# Fitting a nanobody to the strands and loops of an RND transporter

How does a protein grip a surface where exposed backbone lies beside greasy side chains and scattered charges? The backbone needs well-aligned hydrogen bonds, the methionines and prolines need nonpolar cover, and the charges need partners or water. This was the problem posed by our target, an RND transporter from Pseudomonadota, possibly a single domain of it. Every structure and binding effect described here was predicted by computation, not measured.

The target sequence: MKKLIPLLAALALATPLYAQPVTPPAVQSSAMSEGVVRKIDVANGKITLRHGPLVNLDMPPMTMVFRVQPPALLSGIKVGDKVKFHVEQIDGTYTVTAIQAAP

The starting nanobody: EVQVVESGGGLVQPGGSLRLSCAASGFTGSSSDTMWGWYRQAPGNQHERVAIITDEGYTYYPDSVKGRFTISRDNAKNTGYLQMNSLKSEDTAVYYCAALFVLVDGKKYWGQGTQVTVSS

Computed backbone of the complex, before any changes:
């Protein structure tokens, strides 16, 4: 019969240190959002994305239409692509101002 | 021309309740494709989102109001609602409704605001 081994180790695990916060002056949002392209309307400069959170706009995940400015940003983007993008409100309209395909 | 109008604000004692309504008119699309949002701003403070209900029916609240505020919608009336319970003096603000027609053009439509005052 093997004896029971008492375990006496009380471990205070240190939380991992992550990258320290940076507080640069005139901080721009660095939030690139992620999504999947559902529809592209090149003629009207619009794209429909199933997106994750829009951190800079405090918006939850959903599927919605965005205006694209400039419309040339849609070059090389196709339905089904996973993308990273930046969105702003311009004149009350949610507008993609940067977008790129993600591997 | 889409119009969004809030109602239901007023003066209430701490611990009381109010129900805000947000009526939209002039829509040409389906009301089921609308995200409703409620926002507030007190004097000297930043604009704060207090509730969202998506077109799919998911709801989101900040910790400051979670468990006390409930957002809902009535698609037949093209109306969003905010039920505010257990009101505190910190809830005193102008409350704004926003409607987003998510499948059209990404434009958000705002109401003019309604005052909520929680005071003894």
């Amino acid at each position: 019969m093997k004896k029971l081994i008492p375990l006496l180790a009380a471990l205070a695990l240190a939380t991992p240190l992550y990258a320290q916060p940076v507080t640069p002056p005139a901080v721009q949002s660095s939030a690139m959002s992620e999504g999947v392209v559902r529809k592209i309307d090149v003629a009207n400069g619009k794209i429909t994305l199933r997106h994750g959170p829009l951190v800079n706009l405090d918006m939850p995940p959903m599927t919605m239409v965005f205006r694209v400015q400039p419309p040339a940003l849609l070059s090389g983007i196709k339905v089904g692509d996973k993308v990273k993008f930046h969105v702003e409100q311009i004149d009350g309209t949610y507008t993609v101002t940067a977008i790129q395909a993600a591997p | 021309e889409v119009q969004v109008v809030e109602s239901g604000g007023g003066l209430v004692q701490p611990g009381g309740s109010l129900r805000l309504s947000c009526a939209a008119s002039g829509f040409t699309g389906s009301s089921s494709d609308t995200m409703w949002g409620w926002y507030r701003q007190a004097p000297g403070n930043q604009h704060e989102r207090v509730a969202i209900i998506t077109d799919e029916g998911y709801t989101y609240y900040p910790d400051s109001v979670k468990g006390r505020f409930t957002i809902s919608r009535d698609n037949a009336k093209n109306t969003g609602y905010l039920q505010m319970n257990s009101l505190k003096s910190e809830d005193t603000a102008v409350y704004y409704c926003a409607a987003l027609f998510v499948l059209v053009d990404g434009k958000k439509y705002w109401g003019q605001g309604t005052q909520v005052t929680v005071s003894s």

Residues are numbered sequentially along each chain, without an antibody numbering scheme.

At the start, the binder's CDR3 ran along the target's strands. Its V102, G106 and K108 made backbone hydrogen bonds with target V65, Y94 and G92, respectively, and its L100 lay against target M64 and Y94. Nearby, binder M35 covered target M59 and M62, while binder I52 and Y60 met target P60. Salt bridges joined binder R49 to target D58 and binder E56 to target R50.

A script chose the mutations. Each variant was built on the best design so far, the reference, and compared with it.

## G106→N

This variant ranked far lower than the starting design. Glycine had offered only its backbone bond to target Y94. Asparagine kept that bond and added contacts with target V65, F66 and T93, but the binder lost its hydrogen bonds to target K46 and G92 and its contact with target M59. Making room for a side chain here probably disturbed the fit elsewhere.

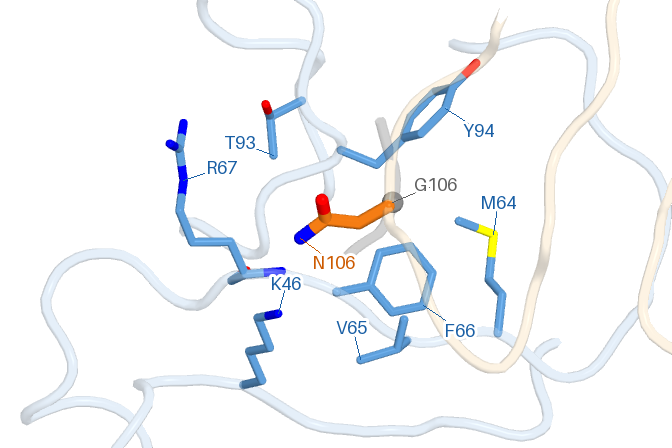
G106→N near target V65, F66, T93 and Y94, with the old side chain gray, the new one orange and target residues blue. Each close-up shows one of several predicted models, with close polar atoms joined by dashes; the text follows the consensus of the predictions, so the two can differ.

## I52→Y + L100→W

Together, these mutations ranked far lower. Binder I52 had rested on target P60, and binder L100 on target M64 and Y94. With two large aromatic rings in their place, the nanobody could not be placed reliably. Crowding was a plausible cause, though neither mutation could be singled out.

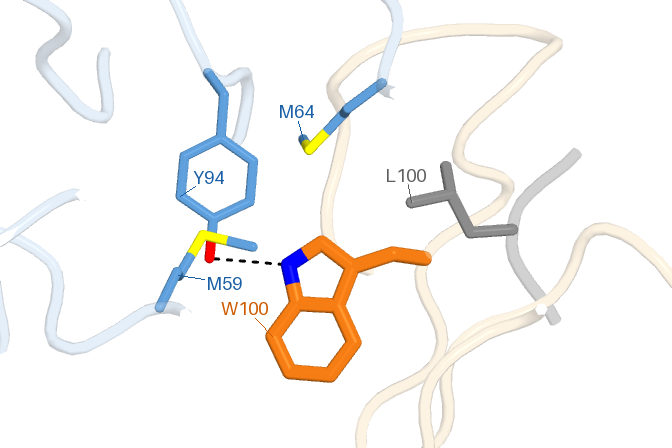
L100→W beside target M59, M64 and Y94.

## L100→N + K108→E

The pair ranked lower than the reference. Asparagine only grazed target M64 and Y94, where leucine had fitted closely. Glutamate preserved lysine's contacts with target G92 and Y94 and added a hydrogen bond to target Q89. Elsewhere, binder T54 reached target M62, while binder V104 lost its bond to target K46. The loss of nonpolar cover may have outweighed the gains.

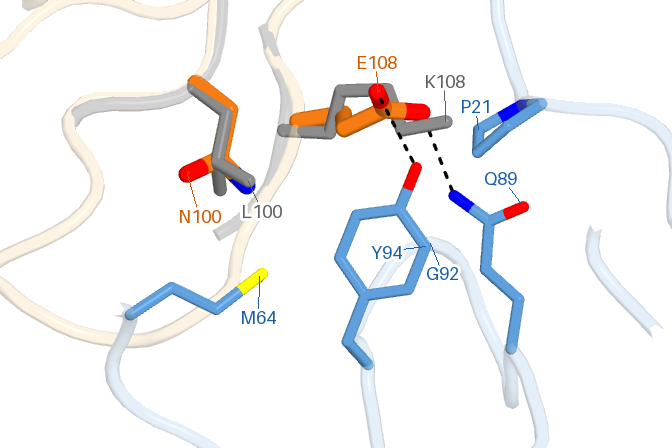
L100→N + K108→E near target M64, Q89, G92 and Y94, with the old binder laid onto the new pose.

## V102→A + K108→T

Shortening both side chains gave a variant that ranked far lower. Binder V102 had leaned on target M64, and binder K108 on target Y94. Their backbone bonds could in principle have survived, but no dependable complex emerged. Perhaps the side chains had helped hold the backbone in register.

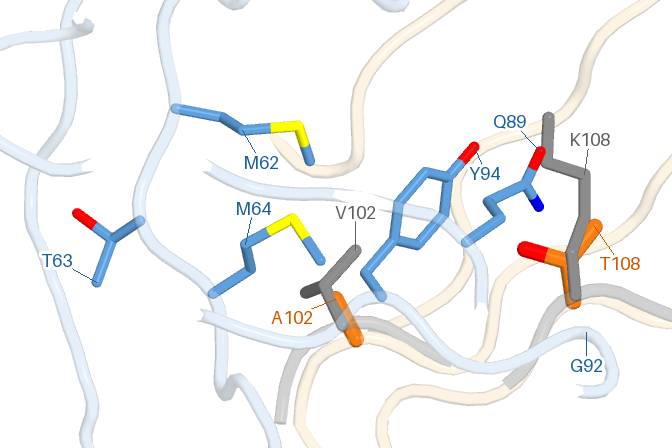
V102→A + K108→T laid onto the reference pose, near target M64, G92 and Y94.

## V104→A + K107→E

This combination also ranked far lower. Binder V104 had bonded to target K46 through its backbone, and binder K107 had just brushed target D91, G92 and T93. The variant's position was too uncertain to read contacts from. Repulsion between the new glutamate and target D91 was one possible cause, and a loop less well shaped by alanine was another.

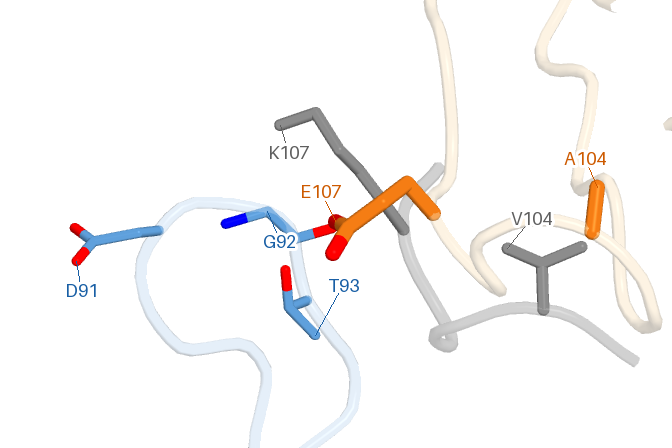
V104→A + K107→E laid onto the reference pose, beside target D91, G92 and T93.

## G106→D

With aspartate here, the design ranked far lower. Glycine had paired with the backbone of target Y94, whereas this variant found no trustworthy arrangement. Since neutral asparagine had also fared badly, lack of space seemed a likelier explanation than charge alone.

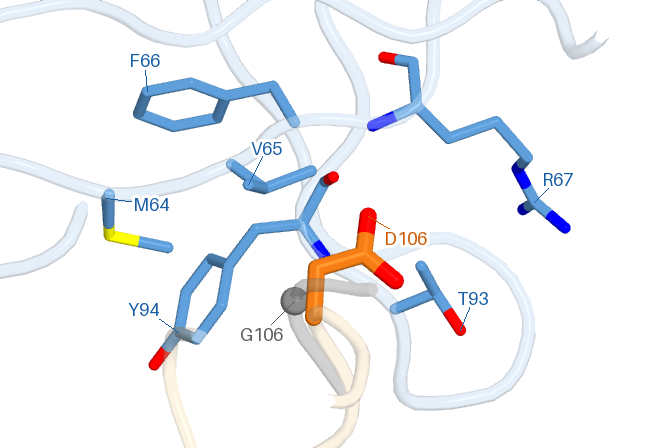
G106→D laid onto the reference pose, among target V65, F66, R67, T93 and Y94.

## L100→I

The isoleucine variant ranked lower. Leucine had touched both M64 and Y94 on the target, but its isomer retained only Y94. Isoleucine is similarly greasy and branches closer to the backbone, so shape and reach apparently mattered for spanning these two residues.

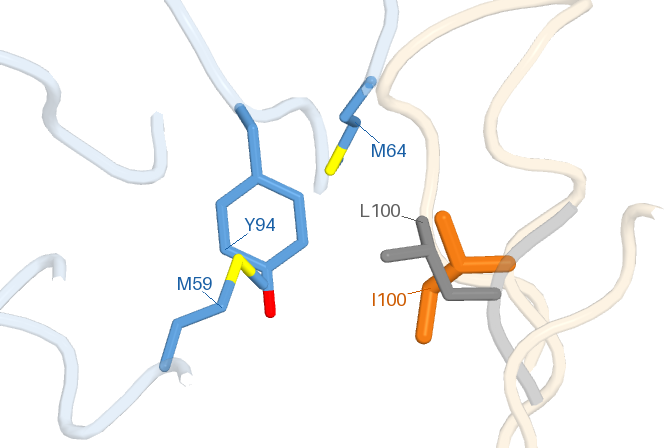
L100→I beside target M59, M64 and Y94.

## K108→L

This mutation ranked higher, and the variant became the reference. Leucine kept the backbone bond to target G92 but gave up lysine's hydrogen bond and packing with target Y94. Meanwhile, binder T54 gained contact with target P60. These contacts did not readily explain the improvement, although leucine may have avoided the cost of partly burying a charge.

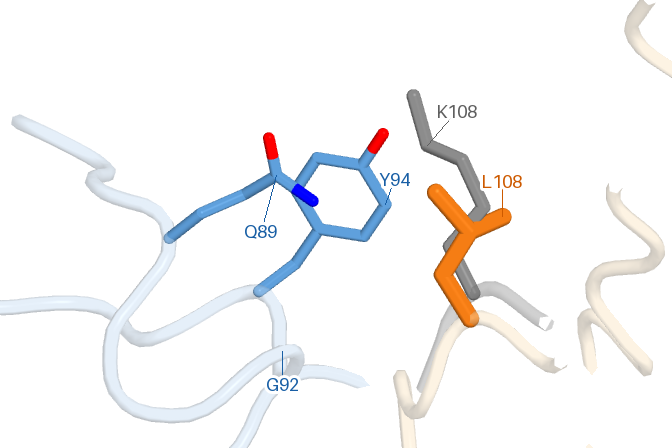
K108→L beside target Q89, G92 and Y94.

## G57→D + Y60→E

The result was about level with the new reference, so neither mutation was kept. Binder position 57 had no lasting contact before or after. In this reference, binder Y60 lay against target D58 and hydrogen-bonded to it, and glutamate put a like charge there instead. The pose shifted and binder V102 picked up target M62, which may have offset the repulsion.

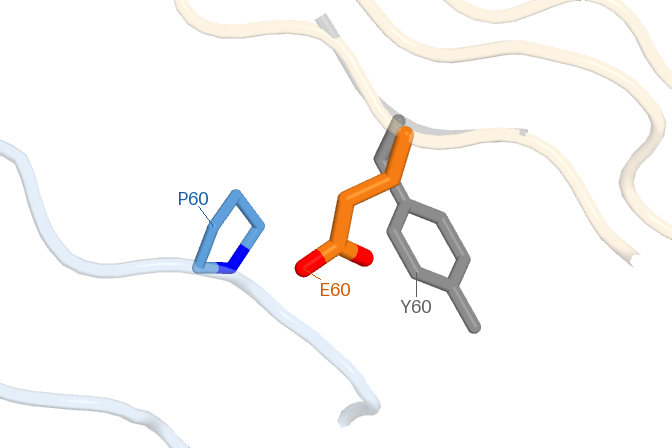
Y60→E near target P60, with the old binder laid onto the new pose.

## W36→R + L103→F

Here the variant ranked lower. Binder L103 had only skimmed target T63 and V65, and phenylalanine settled against T63. Neither tryptophan nor arginine at binder position 36 engaged the target consistently, so the interface left the decline unexplained. Replacing a large aromatic residue with a charged one might have unsettled the nanobody itself.

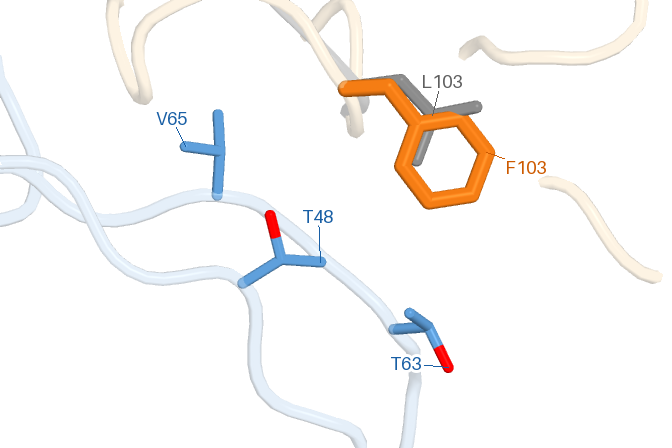
L103→F near target T48, T63 and V65.

## D55→S + L103→F

This pairing left the ranking essentially unchanged and was not carried forward. Phenylalanine now lay against target T48 and T63. Serine lost the aspartate's faint touch on target M62, and binder T54 left target P60. Small gains and losses may have cancelled, or each may have mattered little.

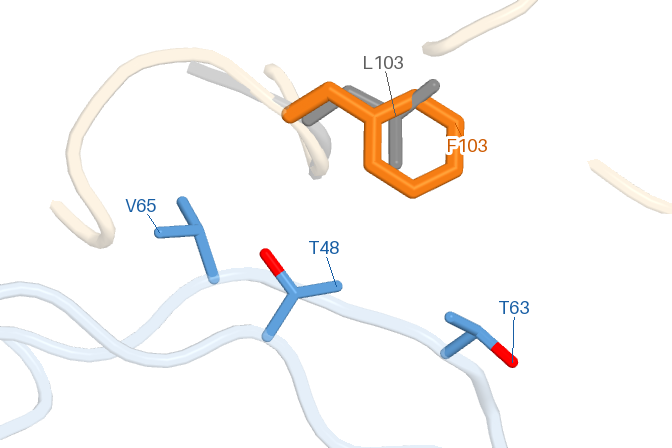
L103→F with target T48, T63 and V65 around it.

## T54→M + G106→L

The double mutant ranked far lower. In the reference, binder T54 met target P60 and binder G106 bonded to target Y94, but the variant yielded no credible pose. Methionine's share of the damage was unknown. Still, the result matched both earlier replacements of the glycine, again suggesting little room for a side chain.

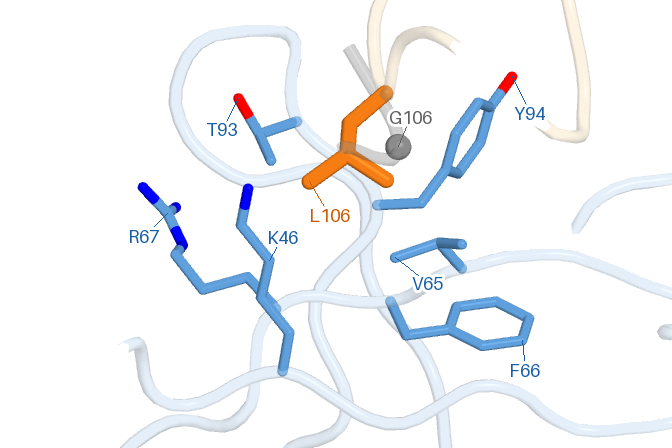
G106→L among target V65, F66, R67, T93 and Y94.

## T54→D + L108→Y

These two mutations ranked far lower as well. The old residues had contacted target P60 and G92, respectively, and the new complex was too uncertain to interpret. A charge beside the nonpolar proline could have been costly, as could a bulky ring at binder position 108. The pair did not separate these possibilities.

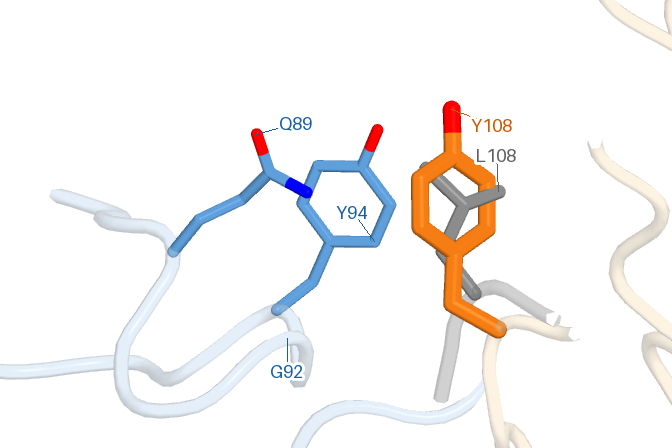
L108→Y laid onto the reference pose, near target Q89, G92 and Y94.

## L103→F

On its own, this mutation ranked about even with the reference and was set aside. Phenylalanine again met target T63, while binder V102 gained target M62 and binder T54 lost target P60. The larger ring thus brought no clear benefit. By inference, W36→R had been the likelier culprit when the two were combined.

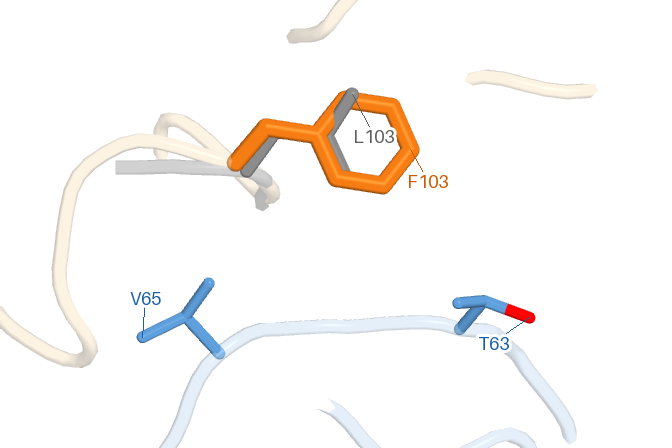
L103→F beside target T63 and V65.

## L100→M + F101→Q

This variant ranked higher and became the reference, with both mutations joining K108→L. Methionine spanned target M64 and Y94 as leucine had, and binder position 101 made no persistent contact in either form. Binder K107 gained a hydrogen bond to the backbone of target D91, while binder T54 lost target P60. Flexible methionine may have fitted the patch more comfortably, or glutamine may have suited the loop better. Neither was tested alone.

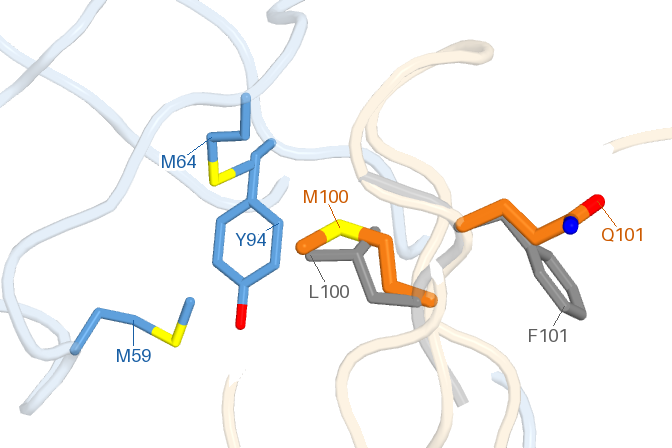
L100→M + F101→Q near target M59, M64 and Y94.

## I52→K

Lysine at this position ranked lower. Isoleucine had covered target P60, whereas lysine bonded to the backbone of target L57, and the nanobody shifted. Binder T54 and Y58 moved onto target P60 as binder Y60 left it for target D58. Binder R49 and K107 lost their bonds to the backbones of target D58 and D91. The new polar contact apparently did not repay this rearrangement.

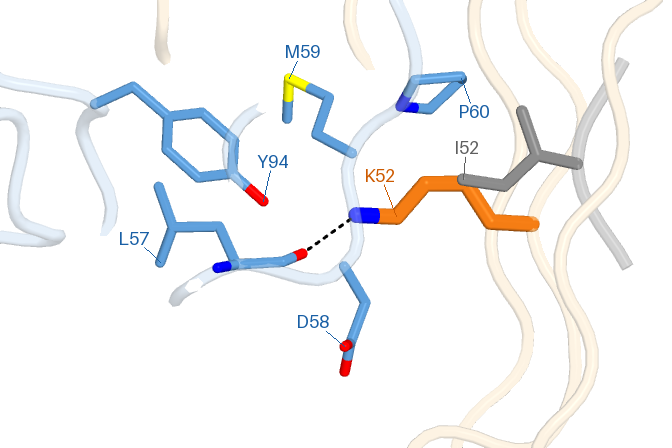
I52→K beside target L57, D58, M59 and P60.

## L100→M + F101→Q + K108→L

The best design overall carried these three mutations. It ranked far higher than the start, and its interface was predicted with confidence. The starting backbone pairings and salt bridges remained, and binder L108 now also rested against target Y94.

The final sequence: EVQVVESGGGLVQPGGSLRLSCAASGFTGSSSDTMWGWYRQAPGNQHERVAIITDEGYTYYPDSVKGRFTISRDNAKNTGYLQMNSLKSEDTAVYYCAAMQVLVDGKLYWGQGTQVTVSS

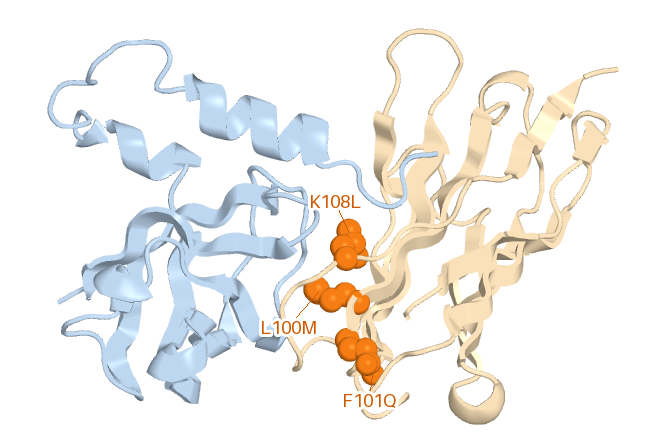
The whole final complex, with the target pale blue, the binder pale orange and the side chains changed by L100→M + F101→Q + K108→L as orange spheres.

So what did this target want from a binder? The predictions favored a CDR3 whose backbone, at positions 102, 104, 106 and 108, bonded to target V65, K46, Y94 and G92. They favored glycine at binder position 106, and methionine or leucine at 100 to reach both target M64 and Y94. Leucine was preferred to lysine at binder position 108, while 103 accepted leucine or phenylalanine.

Outside CDR3, the favored design kept binder M35 over target M59 and M62, binder I52 and Y60 over target P60, and binder R49 and E56 opposite complementary charges.

On the binder, the predictions argued against a side chain at 106, early branching at 100 and lysine at 52. Less certainly, because the evidence came from paired mutations, they discouraged asparagine or tryptophan at 100, trimming V102 or V104, reversing the charge of K107, and replacing W36 or T54. Above all, they favored close nonpolar contact that left the backbone pairing undisturbed.